Biochemist: This site on a Streptomyces RNA methyltransferase mixes oily methionines and phenylalanines with positively charged arginines and lysines. How does a nanobody accommodate both?

The target sequence is: MPYDEALAERVRETLPPTDDVSERKMFGGLAFLTGGHMFCGVVHDELMIRLGPDGATEALQRPGVRPMDFTGRTMKSMVFVAPDALAGPALADWISQAAAYARSLPPKPAAPRGR

The starting nanobody, numbered sequentially rather than by an antibody scheme, is: QVQLVESGGGLVQAGGSLRLSCAASGRIDDFMVVGWYRQAPGKQRELVAAIFFFGDTIYGDFVKGRFTISRGNAKNTVYLQMNSLSVEDTAVYYCAARDVNSEGPLDDFEKAMDYWGQGTQVTVSS

Structure prediction before any mutation:
Amino acid sequence: MPYDEALAERVRETLPPTDDVSERKMFGGLAFLTGGHMFCGVVHDELMIRLGPDGATEALQRPGVRPMDFTGRTMKSMVFVAPDALAGPALADWISQAAAYARSLPPKPAAPRGR
Amino acid sequence: QVQLVESGGGLVQAGGSLRLSCAASGRIDDFMVVGWYRQAPGKQRELVAAIFFFGDTIYGDFVKGRFTISRGNAKNTVYLQMNSLSVEDTAVYYCAARDVNSEGPLDDFEKAMDYWGQGTQVTVSS
């Protein structure tokens, strides 16, 4: 299994049904996008989140948070959050931070199919 | 089958500029990372620049601020703007990309690339 389906369902239940959120398979898991910007995802049993450089730096100080690395190069705005750090209201808090960061970015150009 | 097609190579005088293009047959959002490698005769292939899905960029140490990687909004294209070229920049430049859904290990960045273009020659004359 490339990602935990139960965690993905928890993410869906945390998001309001009326949000402009789409889903896409990415990074061996399931990503959630708003306004064309990926803000969180589920990879194996962890939450992948985009917090921006300042948010990621702060998040890495917490237990259960790890950097997202590609061959010794750390992604500046992304972290992984382990299951132990997603209990109870923690998941919603992480998602809220990630969504806020994504909504602060300039909108991406409209997709070709259907403006 | 994803296809990567490089263009923009050619002959240029030292101090000059070139812009390489890498056009993908899919959407650029279908790749975790798109980058350029180069290989001069008798040398190992080396990373020039890469741009990740979420916007981070990395550059080889030899670039020293002279090159800029960027995404185009159309045609699923990634650009490499090369300025202040010198003879040492003469090489075949290859576009490479990793699919967003690729599950292989990431411990060797070059080996983690799923797709490679055929290369475009850049020749810098003195």

Structural biologist: Every structure and binding effect here is computed, not measured. Each variant is compared with the template, meaning the best design so far.

Biochemist: How does the nanobody replacement Phe54→Ile stack up against the starting template?

Structural biologist: Behind it, by prediction. In CDR2, Phe54 nestles against target Phe27, Met68 and Met78, while its backbone hydrogen-bonds to Arg50. The isoleucine variant has no reliable placement, perhaps because a smaller, branched chain cannot cover that patch.

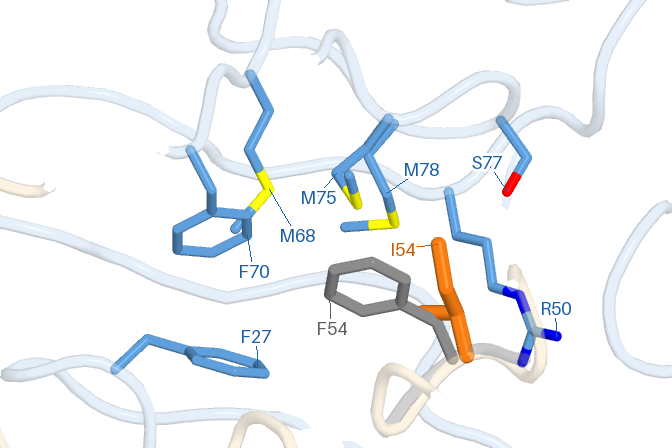
Phe54→Ile overlaid on the template's pose near target Phe27, Met68 and Met78, with the old side chain gray, the new orange and target residues blue. Only one of the repeated predictions is pictured each time, with dashes for its possible hydrogen bonds; the description keeps to bonds found in a majority of the models.

Biochemist: Your verdict on Arg27→Trp: tighter, looser or the same?

Structural biologist: Looser, as modelled. This CDR1 arginine only grazes target Pro112, so its contacts hardly explain why the binding mode becomes uncertain with tryptophan.

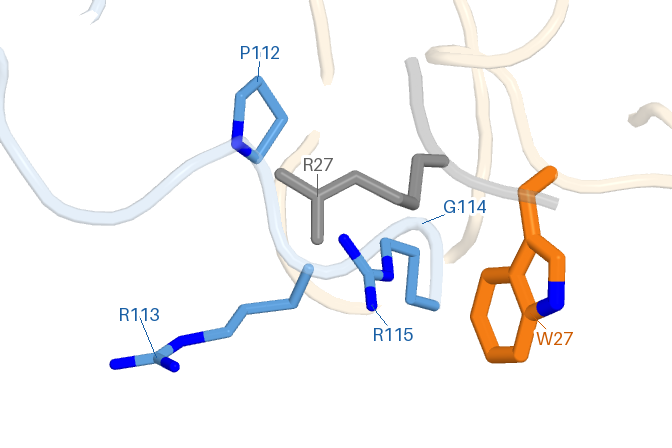
Arg27→Trp near target Pro112 through Arg115.

Biochemist: How is binding affected by Tyr59→Phe?

Structural biologist: It isn't, really, in the prediction. Either ring at this CDR2 position just brushes target Arg73, suggesting the hydroxyl contributes little. The template keeps tyrosine.

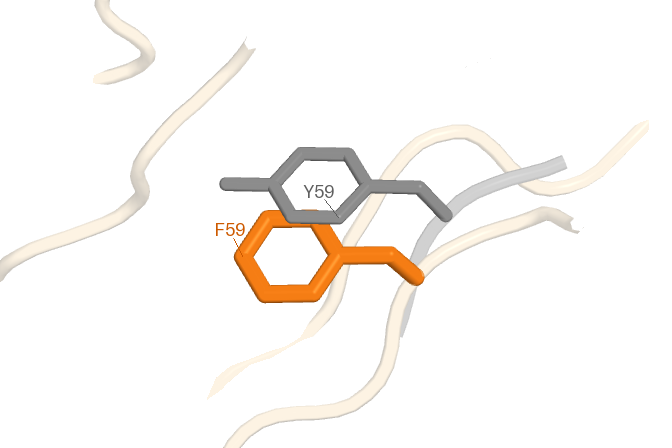
Tyr59→Phe, with no target residue close enough to draw.

Biochemist: Is binding preserved, improved or reduced following Asp30→Thr?

Structural biologist: Predicted binding is reduced. Asp30 in CDR1 forms a salt bridge with target Arg24. Neutral threonine cannot supply that charge pairing, and no convincing complex emerges.

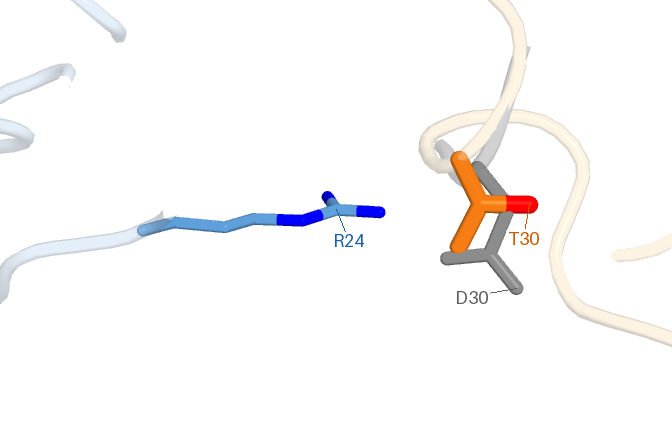
Asp30→Thr overlaid on the template's pose beside target Arg24.

Biochemist: Where does Asp56→Tyr stand against the template?

Structural biologist: Behind it in computed binding. Asp56 in CDR2 rests on target Met75 and hydrogen-bonds to the Lys76 backbone. Tyrosine leaves the pose unresolved, possibly because its long ring cannot reproduce that close polar contact.

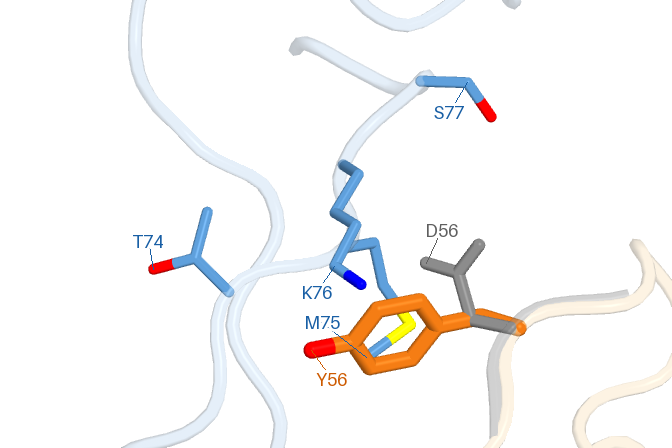
Asp56→Tyr overlaid on the template's pose near target Met75 and Lys76.

Biochemist: Tighter, looser or the same with Asn101→Asp?

Structural biologist: About the same, by prediction. Asn101 in CDR3 lies against target Lys25 and hydrogen-bonds to the Met26 backbone. Aspartate only skims both, but nanobody Val33 gains contact with target Phe70, which may compensate. Asparagine stays.

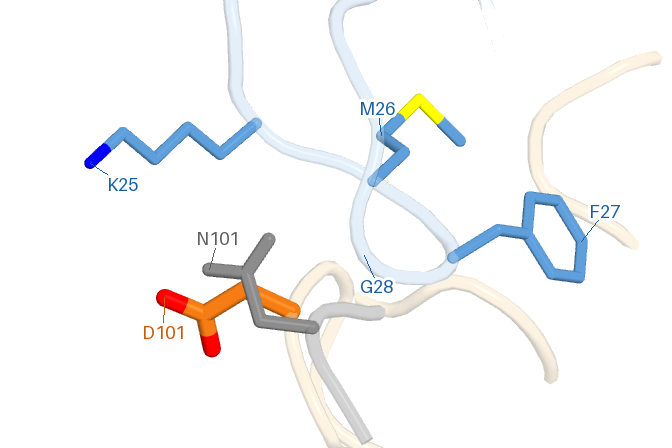
Asn101→Asp near target Lys25 and Met26.

Biochemist: How does Asn101→Trp affect binding?

Structural biologist: Negatively, as modelled, with no dependable pose. Since aspartate is tolerated without the hydrogen bond, tryptophan's bulk beside the target backbone is the likelier problem.

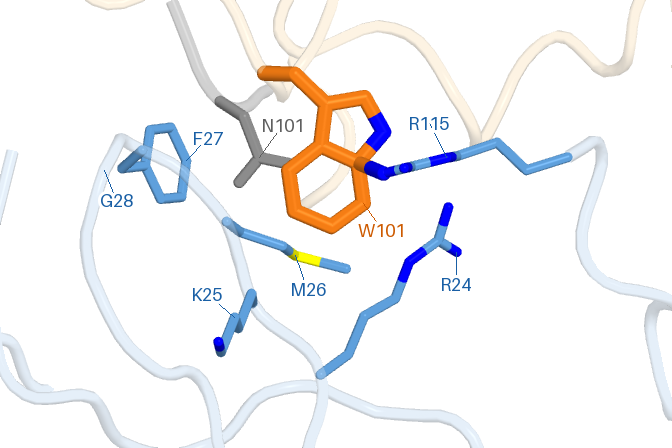
Asn101→Trp near target Arg24 through Gly28.

Biochemist: Does Asp30→Gln preserve, improve or reduce binding?

Structural biologist: It reduces predicted binding, and the nanobody's placement is uncertain. Glutamine can form hydrogen bonds but offers target Arg24 no negative charge.

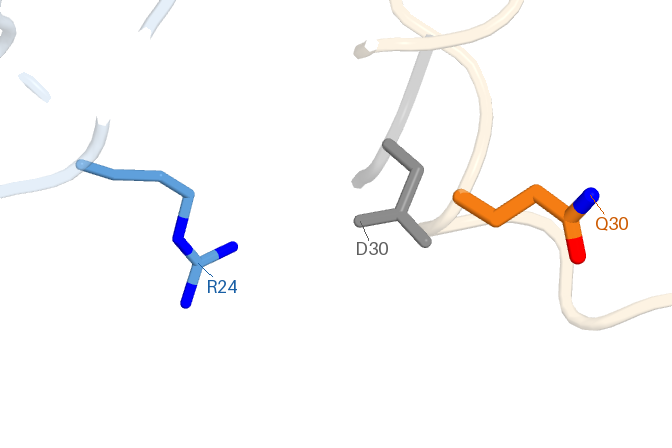
Asp30→Gln beside target Arg24.

Biochemist: How does Asp30→Tyr compare with the template?

Structural biologist: It falls behind in the prediction, without a trustworthy pose. A large neutral ring appears to be a poor substitute for the carboxylate that pairs with target Arg24.

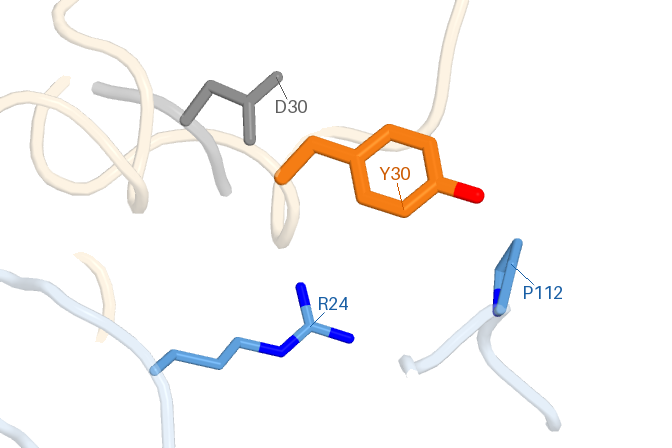
Asp30→Tyr near target Arg24 and Pro112.

Biochemist: What is the verdict on Ile58→Gln?

Structural biologist: Much the same computed binding. Both side chains lean on target Arg73 from CDR2, so this contact seems not to require a purely hydrophobic partner. Isoleucine stays.

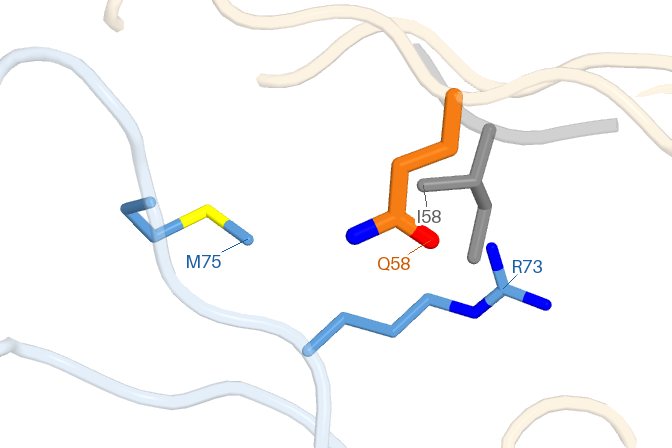
Ile58→Gln near target Arg73 and Met75.

Biochemist: How is binding affected by Asp56→Phe?

Structural biologist: Negatively, by prediction, with no clear binding mode. Phenylalanine might suit target Met75, but its ring cannot hydrogen-bond to the Lys76 backbone and, like tyrosine's, may be too large.

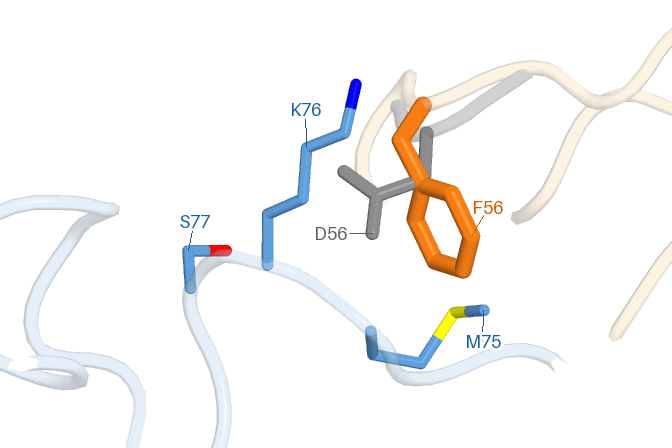
Asp56→Phe overlaid on the template's pose near target Met75, Lys76 and Ser77.

Biochemist: Is binding preserved, improved or reduced following Phe53→Tyr?

Structural biologist: Improved, as modelled. This CDR2 ring keeps target Met26 and Phe27 and now reaches Met38. Nanobody Asp29 gains a salt bridge to target Lys108, and nanobody Val100 settles against target Phe27, though nanobody Phe54 loses its backbone hydrogen bond. The hydroxyl makes no evident hydrogen bond, so the benefit may come from a better overall fit. This becomes the template.

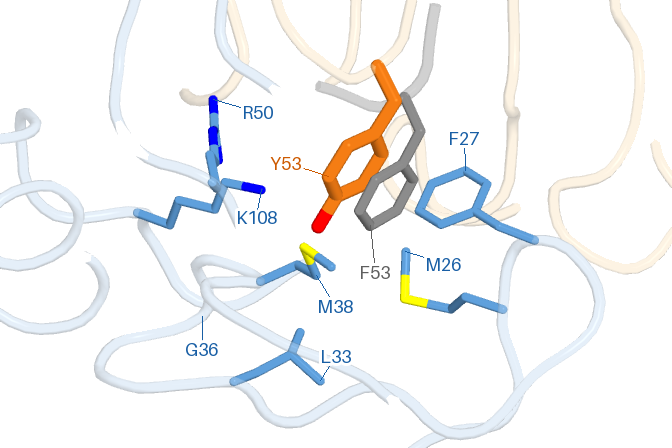
Phe53→Tyr near target Met26, Phe27, Met38 and Lys108.

Biochemist: How does Met32→Val stack up against that template?

Structural biologist: Behind it in predicted binding. Met32 in CDR1 spans target Phe27 and Phe70, whereas valine touches Met26 and Phe27. The nanobody shifts, regaining its Phe54 backbone bond but losing Val100's packing against target Phe27. Methionine's length and flexibility probably let it bridge both rings.

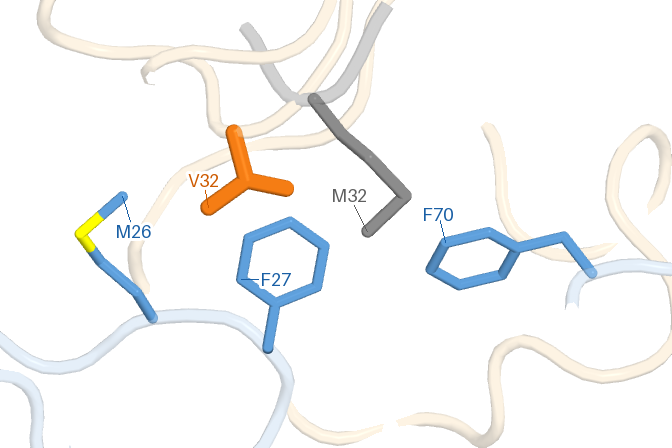
Met32→Val near target Met26, Phe27 and Phe70.

Biochemist: Tighter, looser or the same with Phe109→Leu?

Structural biologist: Tighter, by prediction, and leucine is carried forward. Both CDR3 side chains sit against target Thr71, so the contacts do not explain the gain.

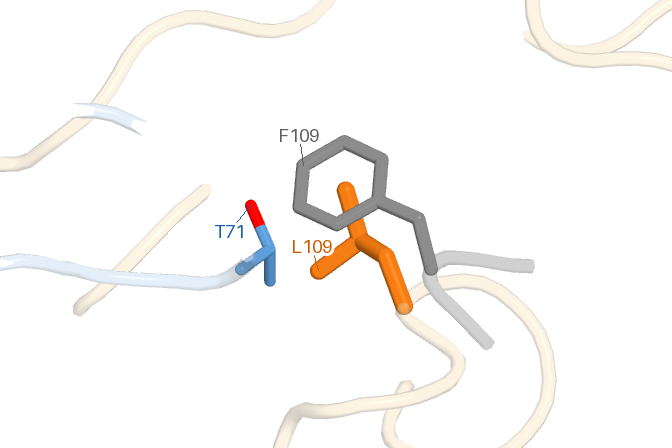
Phe109→Leu beside target Thr71.

Biochemist: How does Asp56→Tyr affect binding on this template?

Structural biologist: Very negatively, as computed. Aspartate here fits against target Met75 and Lys76 and bonds to the latter's backbone. Tyrosine again yields no reliable complex, consistent with a need for something short and polar.

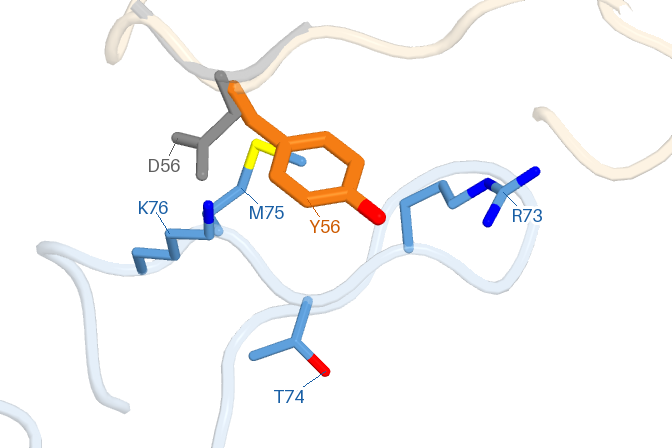
Asp56→Tyr overlaid on the template's pose near target Arg73 through Lys76.

Biochemist: Does Gly104→Arg preserve, improve or reduce binding?

Structural biologist: It improves predicted binding and joins the template. Neither residue makes a lasting target contact, but nanobody Asn101 gains a hydrogen bond to the target's Lys25 backbone. Replacing flexible glycine may help indirectly by steadying CDR3.

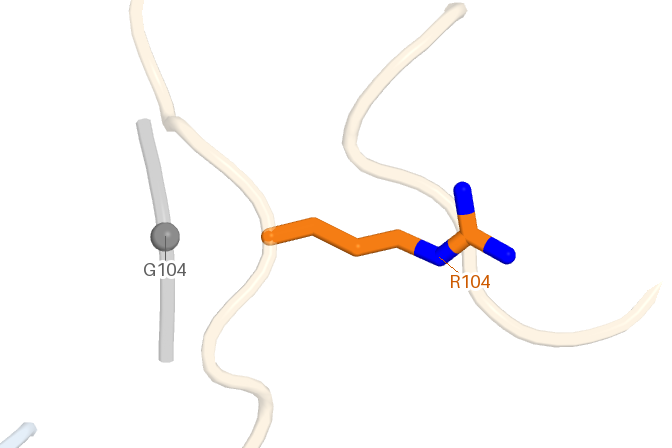
Gly104→Arg, with no target residue close enough to draw.

Biochemist: Where does Asp30→Ser stand against the template?

Structural biologist: Behind it, as modelled. The salt bridge to target Arg24 becomes a hydrogen bond, and nanobody Asp29 loses its packing and salt bridge with target Lys108. A neutral hydrogen bond apparently cannot replace the charge pair.

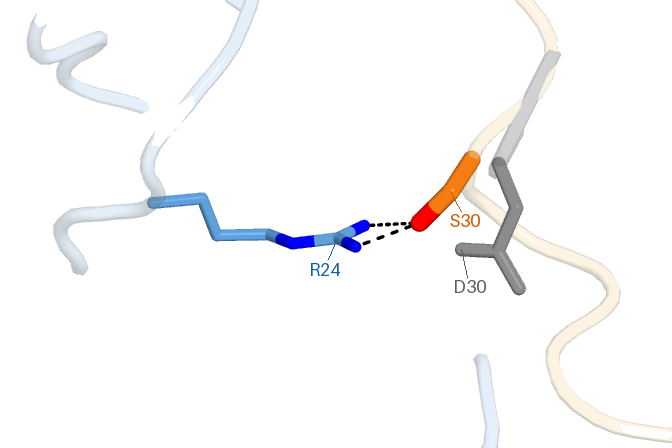
Asp30→Ser beside target Arg24.

Biochemist: Your verdict on Phe52→Tyr?

Structural biologist: Far looser, by prediction. This CDR2 ring still meets target Phe70 and Met75, and both the tyrosine and nanobody Leu106 gain hydrogen bonds with target Thr71. However, nanobody Asp29 and Tyr53 lose their packing against target Lys108 and Met38, respectively. Accommodating the hydroxyl may disturb the wider fit, though the contacts only partly explain so large a drop.

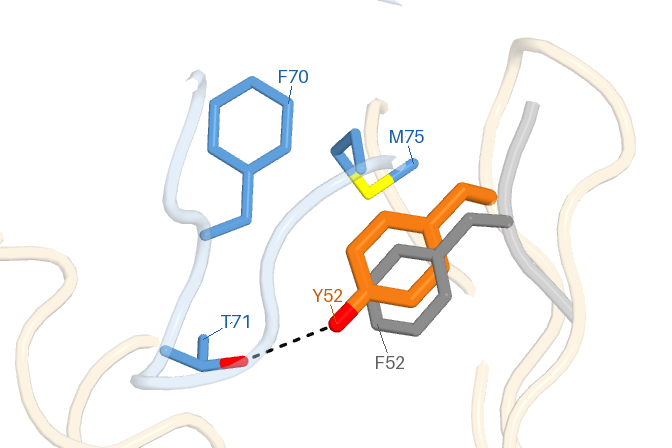
Phe52→Tyr near target Phe70, Thr71 and Met75.

Biochemist: Which design comes out best overall?

Structural biologist: The one carrying Phe53→Tyr + Phe109→Leu + Gly104→Arg. It is predicted to bind far better than the start, with moderate confidence in its interface.

Its sequence is: QVQLVESGGGLVQAGGSLRLSCAASGRIDDFMVVGWYRQAPGKQRELVAAIFYFGDTIYGDFVKGRFTISRGNAKNTVYLQMNSLSVEDTAVYYCAARDVNSERPLDDLEKAMDYWGQGTQVTVSS

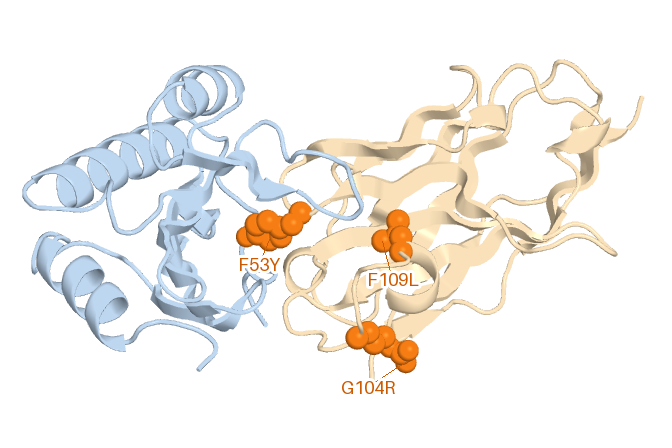
The whole complex, with the target pale blue, the nanobody pale orange and its Tyr53, Arg104 and Leu109 side chains as orange spheres.

Biochemist: So what does this target want from a binder?

Structural biologist: The predictions favor a hydrophobic center, with nanobody Phe52, Tyr53, Phe54 and the long Met32 covering the target's methionines and phenylalanines. Around it they favor short acidic side chains: Asp30 for target Arg24, Asp56 for the target's Lys76 backbone and, judging from contacts alone, Asp29 for target Lys108. In CDR3 they favor Val100 and a compact polar residue at 101 along the target backbone, leucine over phenylalanine at 109, and arginine over glycine at 104.

On the nanobody, they argue against neutralizing position 30, shortening 32 or 54, and putting bulky rings at 27, 56 or 101. They also favor judging each hydroxyl by its surroundings: tyrosine at 53, but phenylalanine at 52.